Side-chain replacements in a minibinder against a TIGR03067 domain protein

An arginine on a loop of the target lies against the start of the binder's second helix, offering a positive charge, hydrogen bonds and a long flank to rest on. It is one of several arginines around a nonpolar patch of strands on this target, a TIGR03067 domain-containing protein from Gemmatimonadota. All structures and outcomes here are computed predictions, and none is a laboratory measurement.

Target sequence: MQLRQMLAVIGLVLVSSFFPVPSEAQAQIAGNWELSSQGPRGGDQTMTLVVEMNDGEMTGTLTLQRMGEHTLEDVSVDGAEFSFSVTLSMRGNSFKQKFSGTVDGDEMSGAISGARGQRVFTGKRVG

Starting binder, 64 residues in three helices: PSPVRRLAERRVEEFDFDNTEADMLEVVVRNLERAGERGMSVAEQAYELELAVADLLEIRRRAQ

The two are predicted to dock like this:
């Protein structure tokens, strides 16, 4: 039995290497955004997204033209990738829409998932 | 499509509901279709759908 070979891979290699923190991508999502997606009958539907980053924590609001302002929930930021949800309610029913995508400078793009499936959106920084 | 679903499709066109409004109404339609399978009448399903449509229009009105 070669017990020494089984233990060699578990070696305590404390790699004090830095992990590149993608702070530029996280800082890139902070700000004010105008989002756009195509409506069910064509034409652009716009939304306003406001994002704050505080000590790596993403918070914000999404304003829907016809449904008002909603706080972001279930937020996640990993490099240039992000996701969040908003919850609306009507007649005791809860409706969640999930946004996920990537940010690149003053632009973002991704998908919105809701009860009728998935649709694409784009966004531009406005502040 | 069920009678309540056809009614919802007509209301989406009539009021030009956006994607969010249509998604909310889709959940209501699915719930009403299930209630129909459990015995809710078509007339009662239609009544409940119209209440949901009225609520969507009121939410839209307050959001401006």
């Amino acid at each position: 039995m070669q017990l020494r070979q089984m233990l060699a891979v578990i070696g305590l290699v404390l790699v004090s290497s830095f992990f590149p923190v993608p702070s530029e991508a996280q800082a890139q999502i902070a700000g004010n955004w105008e989002l756009s997606s195509q409506g069910p009958r064509g034409g652009d539907q716009t939304m306003t997204l406001v994002v704050e980053m505080n000590d790596g924590e993403m918070t914000g609001t999404l304003t829907l033209q016809r449904m008002g302002e909603h706080t972001l929930e279930d937020v996640s930021v990993d490099g240039a990738e992000f996701s969040f949800s908003v919850t609306l309610s009507m007649r005791g029913n809860s409706f969640k829409q999930k946004f996920s995508g990537t940010v690149d400078g003053d632009e973002m793009s991704g998908a919105i998932s809701g009860a009728r499936g998935q649709r694409v959106f784009t966004g531009k920084r406005v502040g | 499509p069920s009678p309540v679903r056809r009614l919802a499709e007509r209301r989406v066109e009539e009021f030009d509901f956006d994607n969010t409004e249509a998604d909310m109404l889709e959940v209501v339609v699915r719930n009403l279709e299930r209630a129909g399978e459990r015995g809710m009448s078509v007339a009662e399903q239609a009544y409940e759908l119209e209440l949901a449509v009225a609520d969507l229009l009121e939410i839209r009105r307050r959001a401006q």

That arginine is the target's Arg116, which joins Arg119 in pairing with binder Asp23. Next along helix 2, binder Met24 rests on the patch formed by target Met67, Leu88, Met90 and Phe95. Helix 3 covers target Met90 and Arg91, while the binder loop before helix 2 meets target Arg41 and Arg66. Each design makes replacements in the template, the best binder so far, and is compared with it.

The first design, p.Val12Ala, brings a predicted gain. This helix 1 position only grazes target Arg41, whether it holds valine or alanine, and elsewhere binder Asn19 loses its contact with target Gly39. The contacts do not explain the gain. Ala12 enters the template.

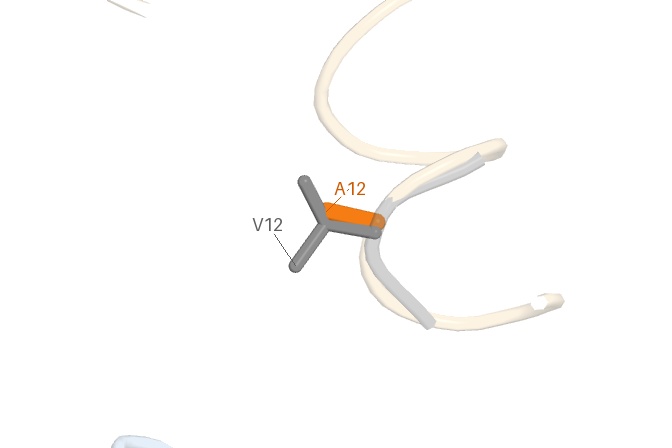
The p.Val12Ala site, with the old side chain gray and the new one orange; target residues, blue in close-ups, are too distant to appear here. The close-ups each come from a single predicted structure, whose polar contacts are dashed; the discussion ignores those that don't recur across predictions.

With p.Ile59Val, in helix 3, the modelled interface holds level. Isoleucine lies against target Met67 and Met90, whereas valine, a carbon shorter, keeps only Met67. Reaching Met90 from here seems dispensable, perhaps because other binder residues also cover it. The template keeps Ile59.

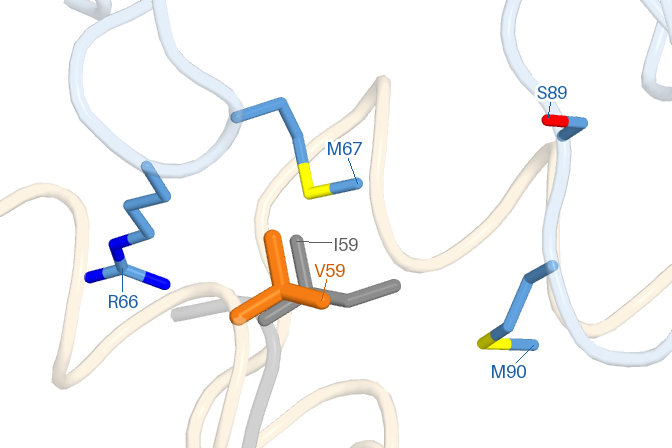
The p.Ile59Val replacement beside target Arg66, Met67, Ser89 and Met90.

The pair p.Thr20Ile + p.Ile59Trp is about equal to the template by the score. In helix 2, Thr20 touches target Met67 and hydrogen-bonds to Gln97; isoleucine cannot make that bond and instead leans on target Leu64 and Gln97. Trp59 leaves target Met90, spreads over Met67, Leu88 and Ser89, and bonds to the Met67 backbone. The two replacements may each be neutral or may cancel, and neither is kept.

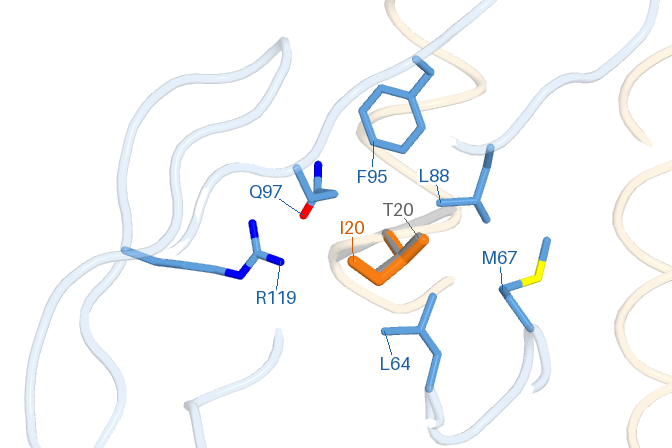
The p.Thr20Ile replacement among target Leu64, Met67, Leu88 and Gln97.

Next, p.Glu21Trp is predicted to weaken binding greatly. The helix 2 glutamate lies along target Arg66 and Met67 and forms a salt bridge with the arginine. Tryptophan touches both residues but has no charge to offer. Binder Asp18 also loses its contact and salt bridge with target Arg66, so the bulky ring probably disrupts a wider acidic setting for that arginine. Glu21 stays.

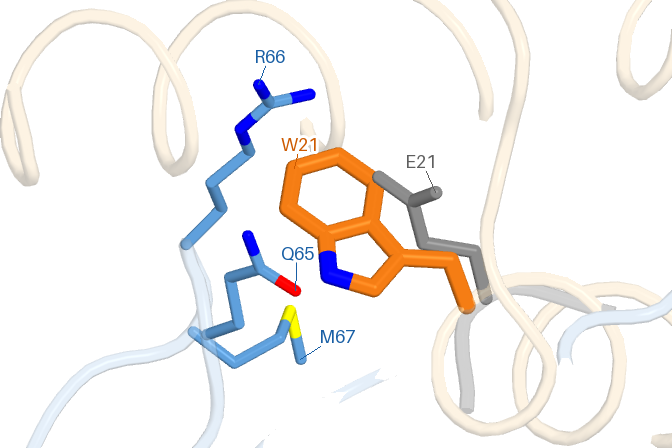
The p.Glu21Trp replacement with target Gln65, Arg66 and Met67.

At the start of helix 2, p.Asn19Ala makes no clear predicted difference. The asparagine hydrogen-bonds to target Gln45 and the Gln38 backbone, and touches Pro40 and Arg119. Alanine retains the Arg119 contact and bonds through its own backbone to target Arg116. Binder Thr20 picks up a bond to target Gln45, which may compensate for those lost. The template is unchanged.

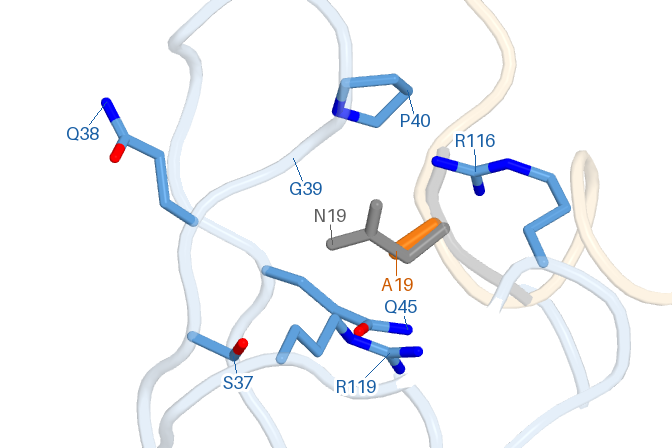
The p.Asn19Ala replacement near target Gln38, Pro40, Gln45, Arg116 and Arg119.

With p.Ala22Leu + p.Asp55Ser, the modelled interface improves. In helix 2, alanine reaches only target Arg116, while leucine extends to Pro40 too, a ring well suited to a nonpolar partner; binder Asn19 gives up its own contact with that proline. In helix 3, Ser55 stays against target Met90 and Arg91 but forfeits the aspartate's salt bridge to Arg91. Added nonpolar contact is a plausible cause, though this design cannot separate the two replacements. Both join the template.

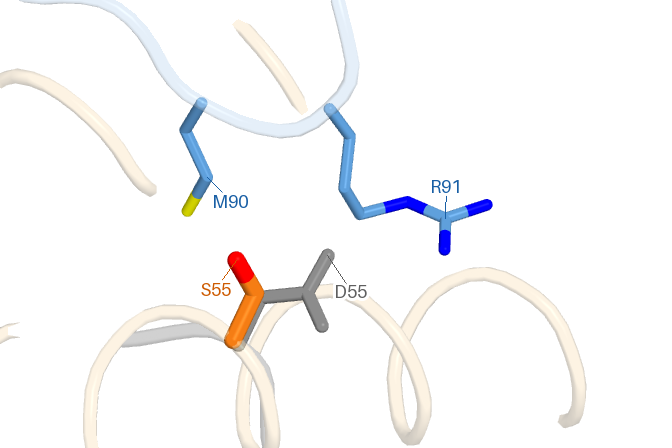
The p.Asp55Ser replacement next to target Met90 and Arg91.

The design p.Ala52Leu comes out even with the template. Alanine in helix 3 scarcely reaches target Met90 and Arg91, and leucine settles against both. Meanwhile binder Thr20 gains a hydrogen bond to target Gln97, but binder Met24 and Ala63 lose touch with target Met67. Contact appears to be redistributed without net benefit, and Ala52 remains.

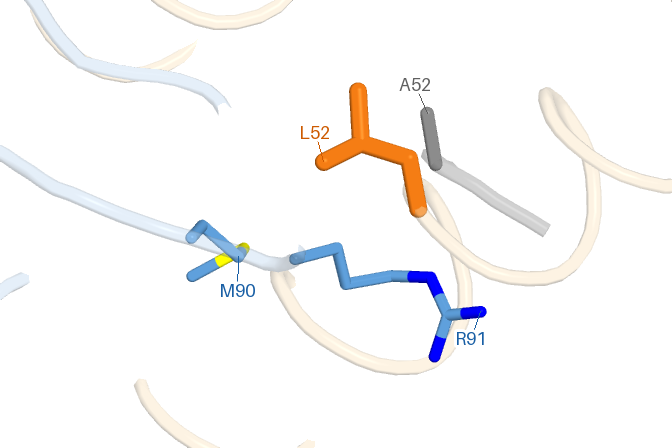
The p.Ala52Leu replacement facing target Met90 and Arg91.

Back in helix 2, p.Thr20Ala is predicted to strengthen binding. In the current template, threonine touches target Met67 without bonding to Gln97, and alanine keeps that contact. The main difference is at binder Asp23, which now meets target Phe95 and Ala115 and bonds to the Ala115 backbone. The smaller side chain may let the helix seat more closely, which would fit the lack of gain in the earlier pair containing isoleucine. Ala20 is carried forward.

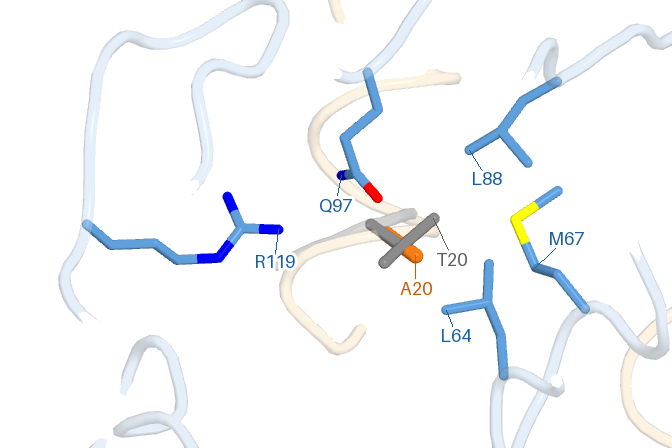
The p.Thr20Ala replacement among target Leu64, Met67, Leu88, Gln97 and Arg119.

The combination p.Glu21Tyr + p.Ala63Gln gives a predicted loss. Tyrosine trades the salt bridge with target Arg66 for a hydrogen bond to its backbone, and binder Asp16 and Asp18 lose contacts with that arginine. Gln63, at the end of helix 3, adds target Met67 to the Arg66 contact that alanine makes. The resemblance to the tryptophan design points toward position 21, although Gln63 may contribute. Neither is adopted.

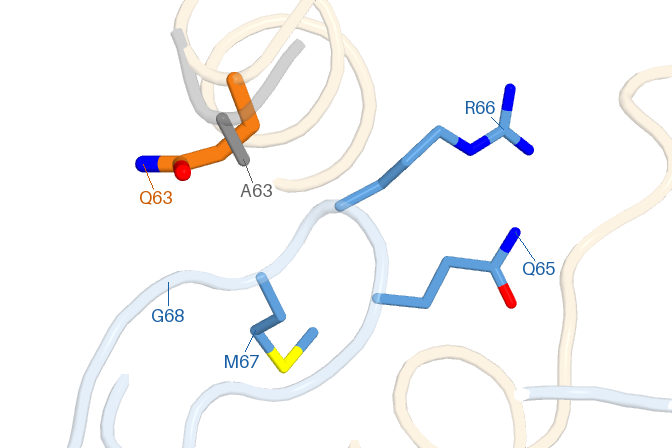
The p.Ala63Gln replacement with target Gln65, Arg66, Met67 and Gly68.

At the binder's C terminus, p.Gln64Asn leaves the prediction essentially unchanged. Glutamine only skims target Arg66, and the shorter asparagine only skims target Gln65. Neither amide seems to matter so far out on the rim, and the template retains Gln64.

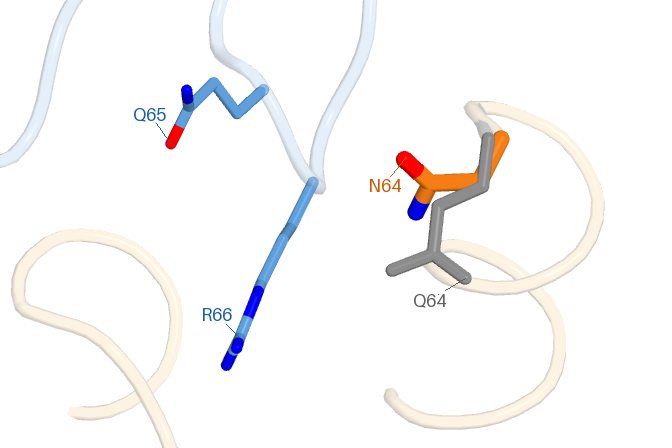
The p.Gln64Asn replacement near target Gln65 and Arg66.

For p.Glu13Arg + p.Leu22Phe, there is neither a predicted gain nor a loss. Position 13 in helix 1 has little contact with target Arg41 whichever charge it carries. Phenylalanine covers target Pro40 and Arg116 as leucine does, suggesting that a larger nonpolar group has little more to gain there. Glu13 and Leu22 stay.

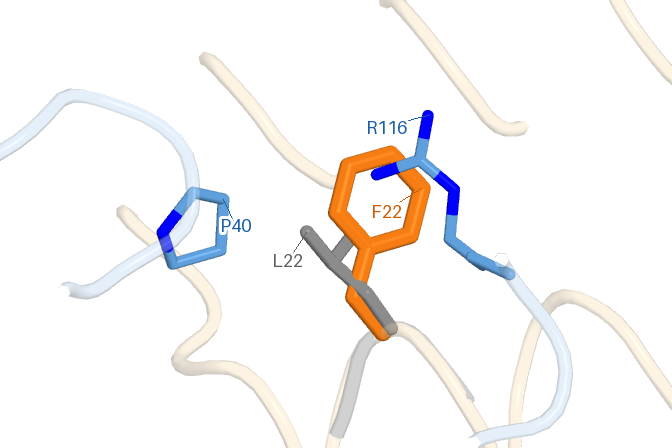
The p.Leu22Phe replacement beside target Pro40 and Arg116.

By the score, p.Asn19Met is on a par with the template. Methionine gives up the side-chain hydrogen bonds to target Gln38, Gln45 and Arg116, but lies across Gly39, Pro40, Gln45 and Arg119 and keeps a backbone bond to Gln45. Binder Asp23 loses its salt bridge to target Arg116. Nonpolar contact may offset the polar losses. The replacement is not kept.

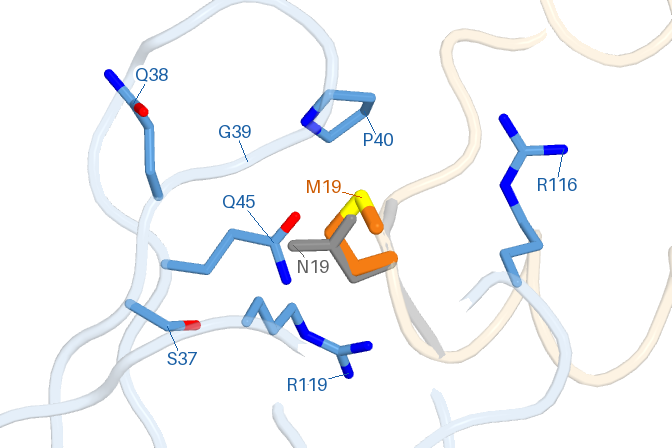
The p.Asn19Met replacement among target Gly39, Pro40, Gln45, Arg116 and Arg119.

Together, p.Asn19Asp + p.Asn31Gln leave predicted binding about where it is. Aspartate loses the bond to the target's Gln38 backbone but forms salt bridges with target Arg116 and Arg119. Farther along helix 2, glutamine preserves the hydrogen bond from position 31 to target Asn93. New charge pairs need not help, possibly because charged groups must shed water to form them. Both asparagines remain.

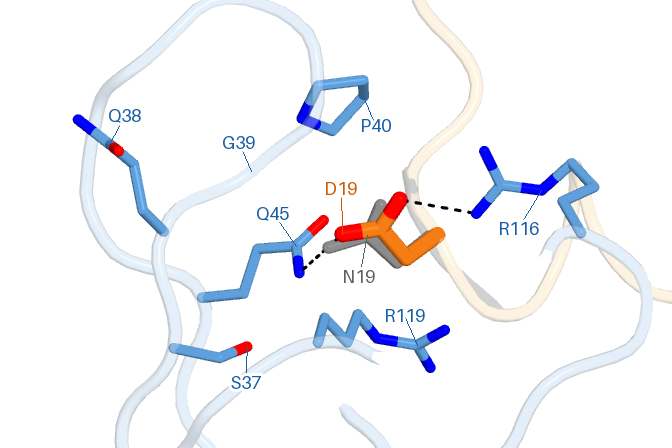
The p.Asn19Asp replacement with target Gln38, Gln45, Arg116 and Arg119.

The reversal p.Ser55Asp has no appreciable predicted effect. Aspartate restores the salt bridge to target Arg91 and, like serine, touches Met90 and Arg91. Since the two residues perform alike here, Leu22 is the likelier source of the earlier joint gain, although the template has since acquired Ala20. Ser55 stays.

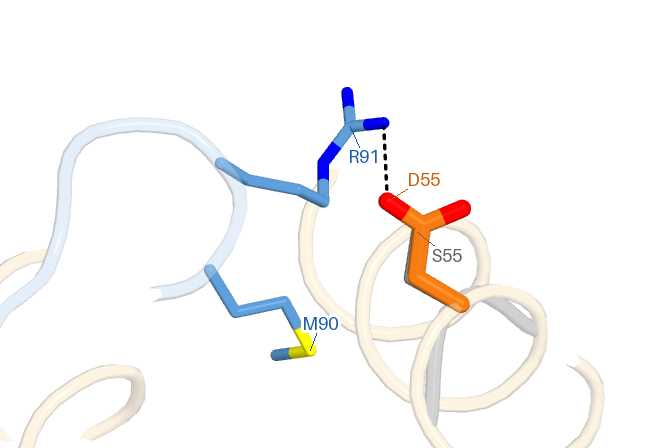
The p.Ser55Asp replacement next to target Met90 and Arg91.

Under p.Arg30Glu + p.Leu56Arg, the modelled interface deteriorates sharply. Arg30 in helix 2 donates a hydrogen bond to the target's Ala115 backbone, whereas glutamate finds no lasting partner. In helix 3, Leu56 rests on target Met90; arginine there touches Met67 and Met90 and bonds to the Arg66 backbone, but brings a positive charge to a nonpolar patch ringed by arginines. Binder Glu48 also loses its salt bridge to target Arg91. Either replacement, or both, could be responsible, and both are dropped.

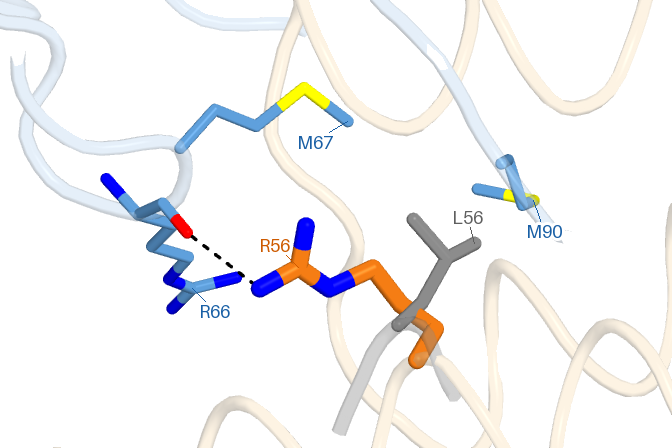
The p.Leu56Arg replacement beside target Arg66, Met67 and Met90.

The design p.Asn31Met roughly matches the template by the score. Methionine cannot reproduce the asparagine's hydrogen bond to target Asn93 and hardly meets that residue, which binder Val28 also ceases to touch. This edge of the site appears to contribute little. Asn31 is retained.

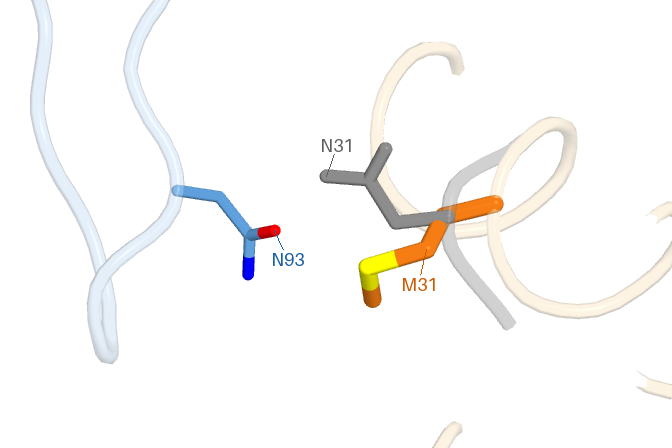
The p.Asn31Met replacement near target Asn93.

In helix 3, p.Leu51Ile is predicted to leave binding much the same. Both isomers lie against target Arg91, whose flexible side chain presumably accommodates either branching pattern. The template keeps Leu51.

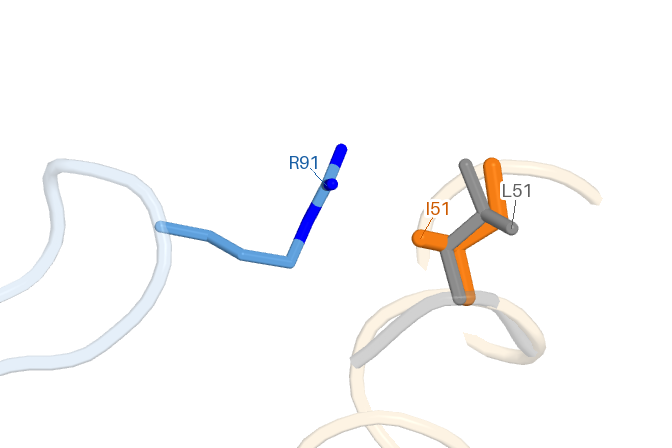
The p.Leu51Ile replacement alongside target Arg91.

The best design overall carries p.Val12Ala + p.Thr20Ala + p.Ala22Leu + p.Asp55Ser. It is far superior to the starting binder by the score, and its interface is predicted with confidence.

Final sequence: PSPVRRLAERRAEEFDFDNAELDMLEVVVRNLERAGERGMSVAEQAYELELAVASLLEIRRRAQ

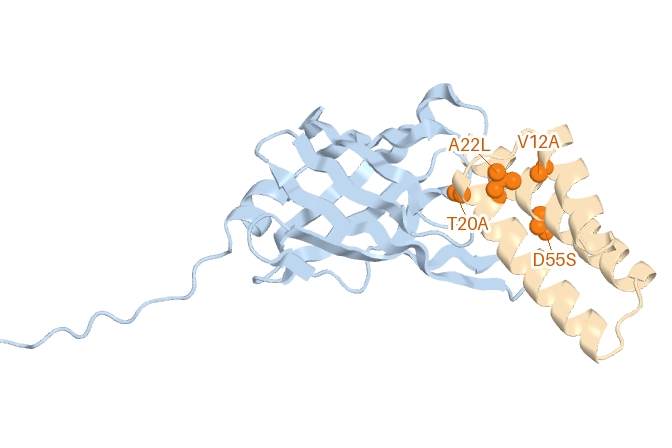
The final complex, with the target pale blue, the binder pale orange and side chains that differ from the start as orange spheres.

Against this target, the predictions favor a nonpolar core bordered by acids that meet the target's arginines. Helix 2 carries most of the interface. Binder Glu21, paired with target Arg66, has the strongest support among the acids. Binder Asp16 pairs with target Arg41, binder Asp23 with target Arg116 and Arg119, and binder Met24 covers the nonpolar patch, although these positions are never varied. Size appears to matter nearby: the predictions favor a small residue at binder position 20 and a larger nonpolar one, such as leucine, at 22 to reach target Pro40. They also favor alanine at 12, for no evident structural reason.

The predictions argue against an aromatic ring in place of binder Glu21, and against combining an acid at 30 with arginine at 56, so a hydrogen-bond donor at 30 and a nonpolar side chain at 56 are the safer choices. Binder positions 19, 31, 51, 52, 55, 59 and 64 tolerate the alternatives tried, and extra contact or an added salt bridge at these places brings no predicted gain.